The binder covers a patch of the major head protein made of strands and neighboring loops, with nonpolar side chains among histidines and charged residues. All structures and outcomes here are computed, with nothing measured in a lab.

Target sequence: MKVTYREFGSGINVVSNEHFVAIPYHVDFSKVTEIAYGEVKVVKAGTPMAKNGIKATVTEGKSNAIGILMHDVYDDNPNTSLIVHGFVDKTKAEKNTGETYDEATLAALPMIQLL

Starting binder, a 65-residue helical miniprotein: SKEEYLRMWREIPPEYYDQIAEILEYNLENQPDPGDAEILRRAIEALRNGEFEEFYEYLRRYGFQ

Backbone model:
Amino acid sequence: MKVTYREFGSGINVVSNEHFVAIPYHVDFSKVTEIAYGEVKVVKAGTPMAKNGIKATVTEGKSNAIGILMHDVYDDNPNTSLIVHGFVDKTKAEKNTGETYDEATLAALPMIQLL
Amino acid sequence: SKEEYLRMWREIPPEYYDQIAEILEYNLENQPDPGDAEILRRAIEALRNGEFEEFYEYLRRYGFQ
């Protein structure tokens, strides 16, 4: 049986429909600790991201998120698509990241609706 | 469709264009190929000028769309 790691977690796209704006985005893996397989790091589709290529954080109830990752991103190809306006499948995104979206994150992303 | 993509851009409040352009400038800093960097630079300029069809076309040449 031939199985690749990308077939287990690759190819997911968290957009809810075809009405979205995405831009090219570069992920900074220097602080990423999550491992997809072997020594390959991953940032999961649905993760809120900050300007400088890192995962968004909430400080004193305010998030620095500027968009949501459309696809799983691996450190061997850090260039990807970032959703900045449109509709995200909330269930699919939360299942993929293992986290839920808090109010601070939603407030930082008024141009993105989670459906 | 291209028409819907452009319409969606017009829904983005203009005060966000500079923020989005800053994200793309970070991408540009991390683009080692001079040809791709030039295309991306032109896309950023189009976005800052509100030229959304031009922006879309440069992103297509960049291989994004």

Each variant is made from, and compared with, the working design, meaning the best so far.

## Variant 1

What follows from swapping Y to I at position 5, M to S at 8, Y to I at 16 and L to M at 24?

The result is a far poorer predicted binder. Originally, binder Y5 and M8 share target V21, Y16 meets target M111, and L24 meets target I23 and P24. The variant cannot be placed reliably; lost nonpolar coverage is a plausible cause.

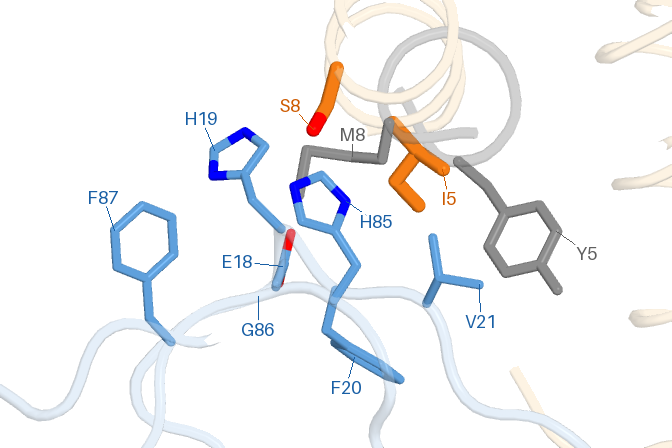
M to S at 8 and Y to I at 5 near target H19, F20 and V21, with old side chains gray, new ones orange and target residues blue. In every panel, a dashed line is a polar contact in that particular model; only those that persist from model to model count as bonds in the text.

## Variant 2

How about Y to W at position 5, W to M at 9, I to S at 20 and F to M at 64?

The calculation strongly disfavors this set. The original residues together cover target V21 through P24, and their replacements yield no dependable arrangement. Serine may suit target I23 poorly, but no swap is isolated.

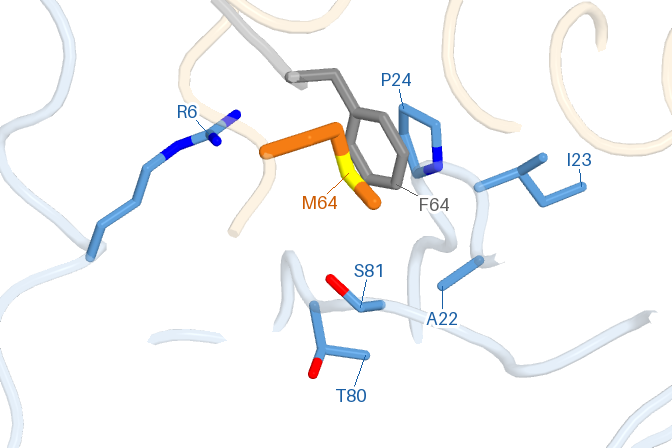
F to M at 64 near target A22, I23, P24 and S81.

## Variant 3

What does E to R at position 4 do?

It is predicted to strengthen binding and joins the working design. In the first helix, glutamate hydrogen-bonds to target H19, whereas arginine lies against target E18. Opposite charges probably help.

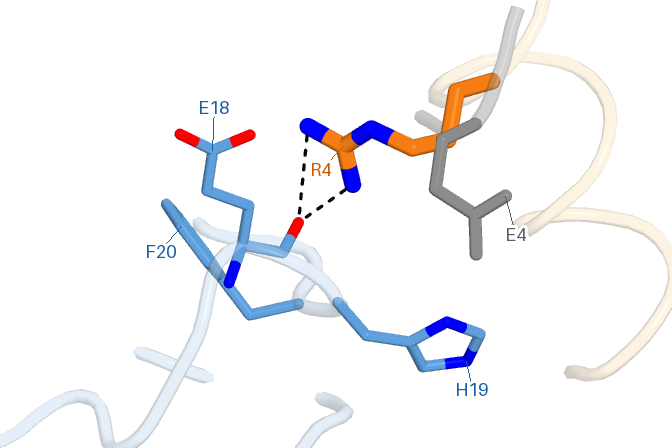
E to R at 4 near target E18, H19 and F20.

## Variant 4

What comes of N to D at position 27, N to R at 30, L to I at 59 and F to D at 64?

Expect a much weaker binder. Before the swaps, binder N27 hydrogen-bonds to the target backbone, N30 touches target H26, and L59 and F64 meet target P24. No trustworthy complex emerges afterward, perhaps because aspartates are costly to bury.

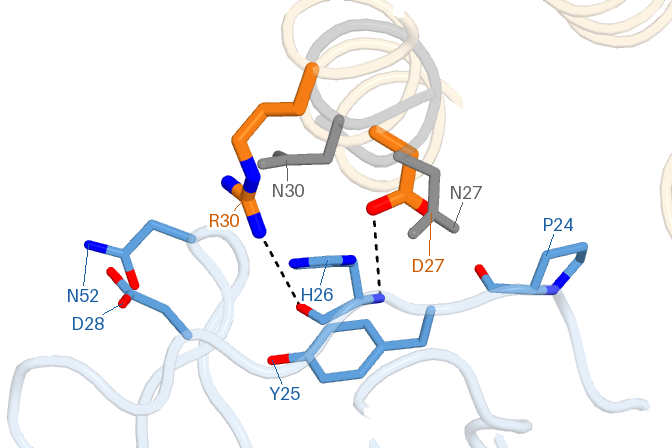
N to D at 27 and N to R at 30 near target P24, Y25 and H26.

## Variant 5

And N to Q at position 27 with F to R at 64?

This pair is predicted to bind more weakly. Binder Q27 still touches target Y25 but lacks asparagine's hydrogen bonds to the target backbone at P24 and H26. Binder R64 gives up phenylalanine's contacts with target A22, I23, P24 and S81. Either loss could matter.

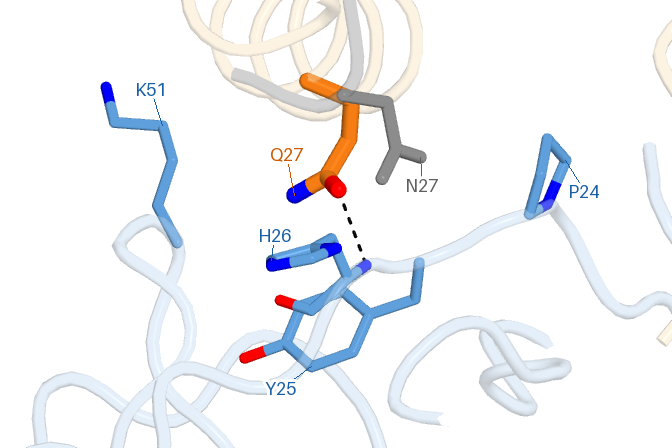
N to Q at 27 near target P24, Y25 and H26.

## Variant 6

How do Q to H at position 19, I to V at 20, Y to A at 26 and F to A at 64 fare?

They make a poorer predicted binder. Binder V20 keeps target I23, and A26 trades tyrosine's contacts for target K51. Positions 19 and 64 disengage, which may explain the decline, though blame cannot be divided.

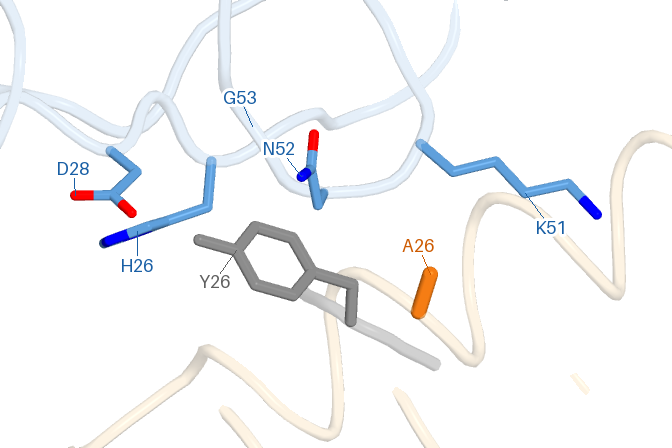
Y to A at 26 near target H26, K51 and N52.

## Variant 7

What happens with L to I at position 24 and Y to G at 26?

The calculation favors the pair, and both second-helix swaps carry forward. Like leucine, binder I24 rests on target I23 and P24. Glycine abandons target H26, N52 and G53, and binder N27 loses its bond to target P24. The contacts do not explain the gain.

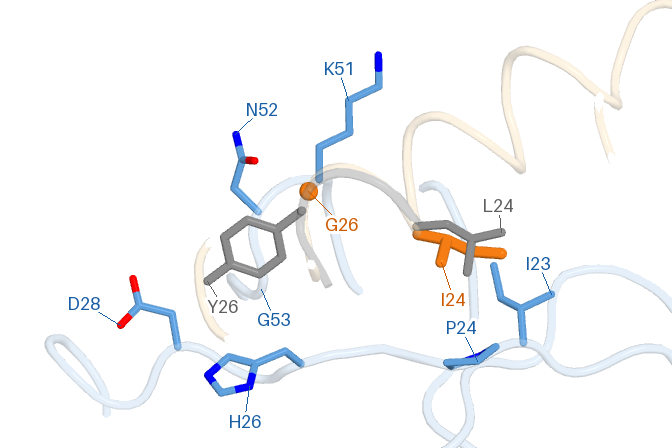
L to I at 24 and Y to G at 26 near target I23, P24, H26 and N52.

## Variant 8

What about Q to M at position 19 with N to T at 27?

Predicted binding is about the same, so neither is kept. Position 19, by now disengaged, just grazes target I66 as methionine. Threonine retains asparagine's bond to the backbone of target H26 and adds one at Y25, while its packing moves to target P24.

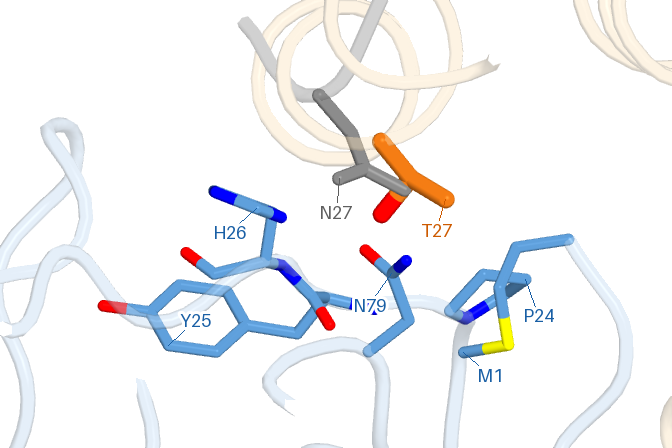
N to T at 27 near target P24, Y25 and H26.

## Variant 9

Where do R to E at position 4, I to V at 23, I to L at 24 and Q to E at 31 lead?

They are predicted to weaken binding greatly. Position 4 returns from target E18 to H19, position 31 loses its hydrogen bond to target N79, and positions 23 and 24 keep their partners. Undoing the favored arginine probably contributes.

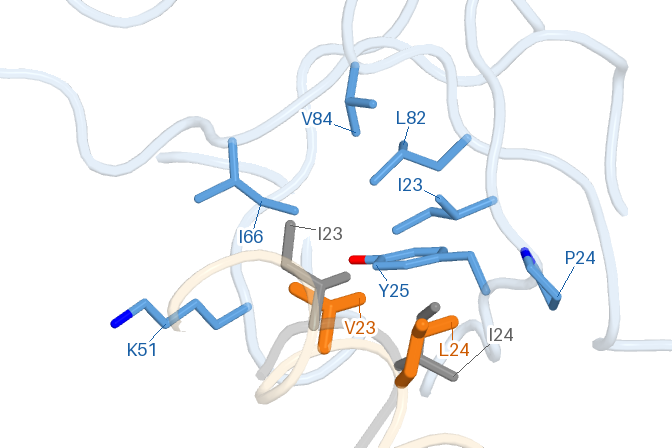
I to V at 23 and I to L at 24 near target I23, P24, Y25 and I66.

## Variant 10

What does Q to E at position 31 do alone?

The prediction hardly moves, and Q31 stays. This loop position loses its bond to target N79 while binder N27 gains contacts nearby. By itself, the swap cannot account for variant 9.

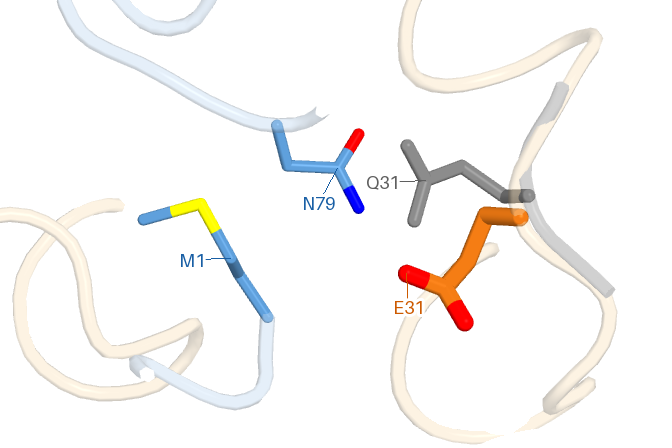
Q to E at 31 near target M1 and N79.

## Variant 11

How does M to N at position 8 fare with Q to N at 65?

This is a far poorer predicted binder. Position 8 leaves target H19 and V21, position 65 loses a faint touch on target V3, and the binder shifts. Losing methionine's nonpolar packing seems the likelier cause.

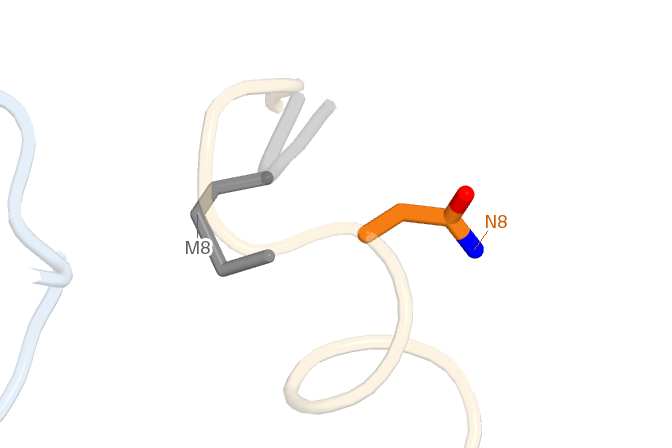
M to N at 8, with the old binder overlaid on the new placement.

## Variant 12

What about M to P at position 8?

It is heavily disfavored by the calculation. Methionine lies against target H19 and V21, whereas the proline variant finds no reliable placement. Proline is shorter and lacks a backbone hydrogen-bond donor, so it may disturb both packing and helix.

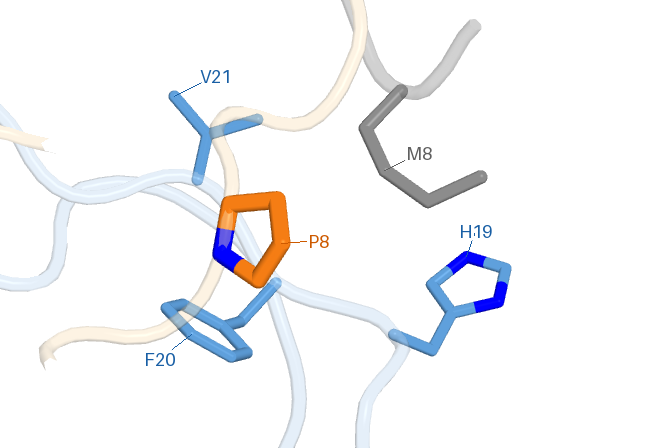
M to P at 8, overlaid on the earlier placement near target H19, F20 and V21.

## Variant 13

What follows from G to S at position 63?

Much weaker binding is predicted. The loop glycine only brushes target K2 and V3, and serine holds neither, but neighboring binder F64 also loses target A22 and S81. Glycine may permit a turn that seats position 64.

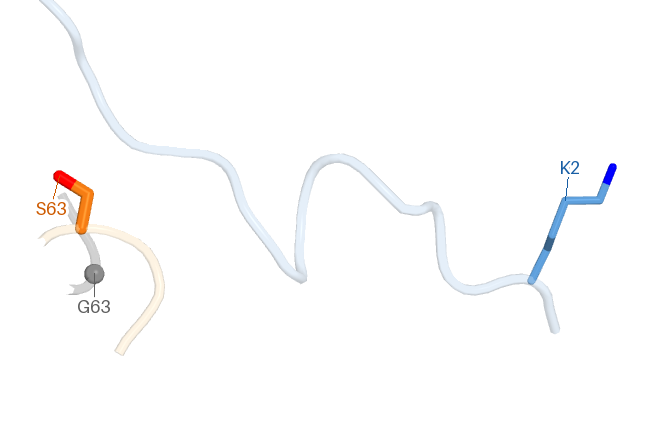
G to S at 63 near target K2.

## Variant 14

What comes of Q to M at position 19, I to V at 23, N to T at 27 and F to M at 64?

This is expected to be a stronger binder and becomes the working design. Binder M19 gains target K51 and I66, while V23 keeps isoleucine's partners and adds target K51. Binder T27 bonds to the target backbone at Y25 as well as H26, and M64 preserves phenylalanine's contacts. Since the swaps at 19 and 27 are neutral together, the gain presumably needs V23, M64 or both.

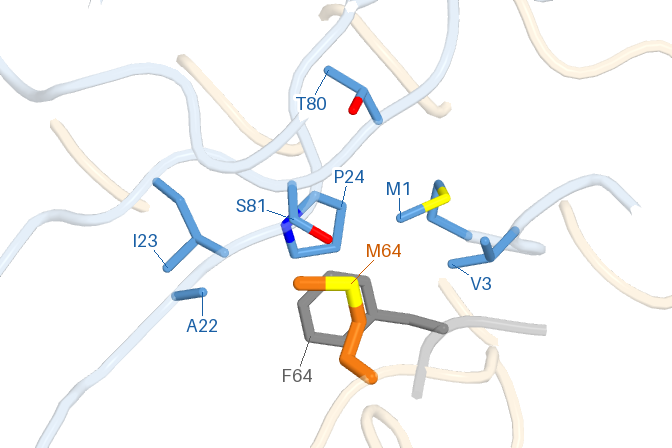
F to M at 64 near target A22, I23, P24 and S81.

## Variant 15

How does M to P at position 8 fare in this background?

It is again predicted to weaken binding, though less severely. Methionine touches target H19 and H85; proline keeps only H19. The binder shifts and its R4 and Y5 lose contacts, consistent with a disturbed first helix.

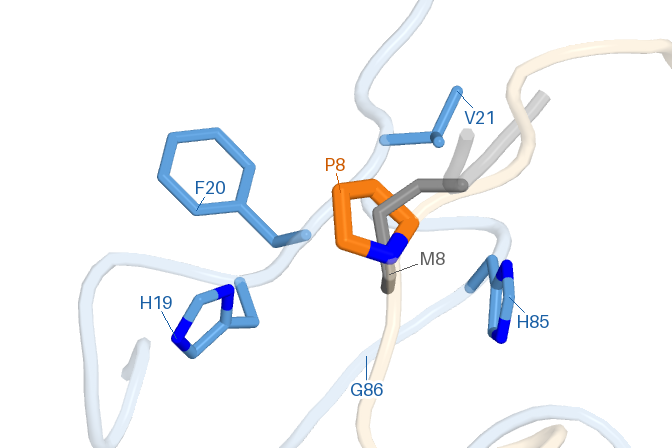
M to P at 8 near target H19, V21 and H85.

## Variant 16

What does E to A at position 29 change?

Predicted binding is essentially unchanged, and E29 stays. Neither side chain steadily contacts the target from this second-helix position, which probably explains the indifference.

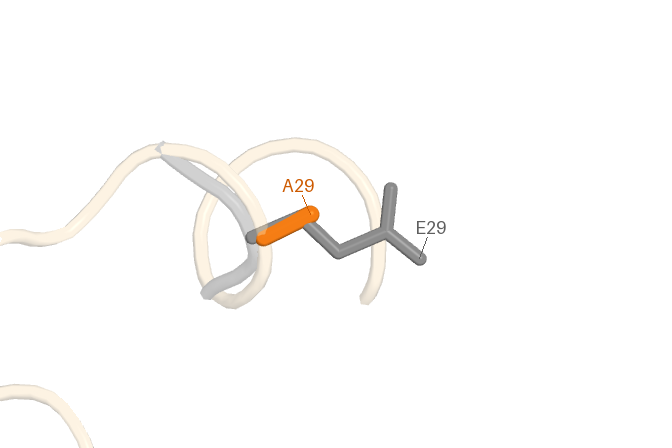
E to A at 29, with no target residue close enough to draw.

## What the predictions favor

Variant 14 is the best overall, a far better predicted binder than the start, with a confidently modelled interface. Its new residues are R4, M19, V23, I24, G26, T27 and M64.

Final sequence: SKERYLRMWREIPPEYYDMIAEVIEGTLENQPDPGDAEILRRAIEALRNGEFEEFYEYLRRYGMQ

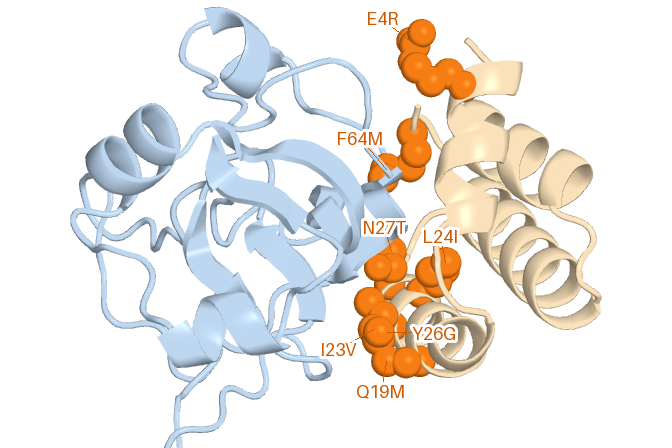
The final complex, with the target pale blue, the binder pale orange and changed side chains as orange spheres.

The predictions favor nonpolar coverage of the target strand from V21 to Y25. Binder Y5, W9 and I12 cover target V21, while binder I20, V23, I24 and M64 gather around target I23, and binder L40, L59 and Y62 meet target P24. Position 64 keeps its contacts as methionine or phenylalanine, preceded by glycine.

Around this core, they favor arginine at 4 for a salt bridge with target E18, and methionine at 8 against target H19 and H85. Position 27 suits threonine or asparagine, short polar side chains that bond to the target backbone. Tyrosine at 26 is dispensable, at least alongside binder I24.

The clearest things to avoid are proline at 8 and serine at 63. Small polar residues at 8, and alanine or charged residues at 64, also look unfavorable, although they appear only alongside other swaps.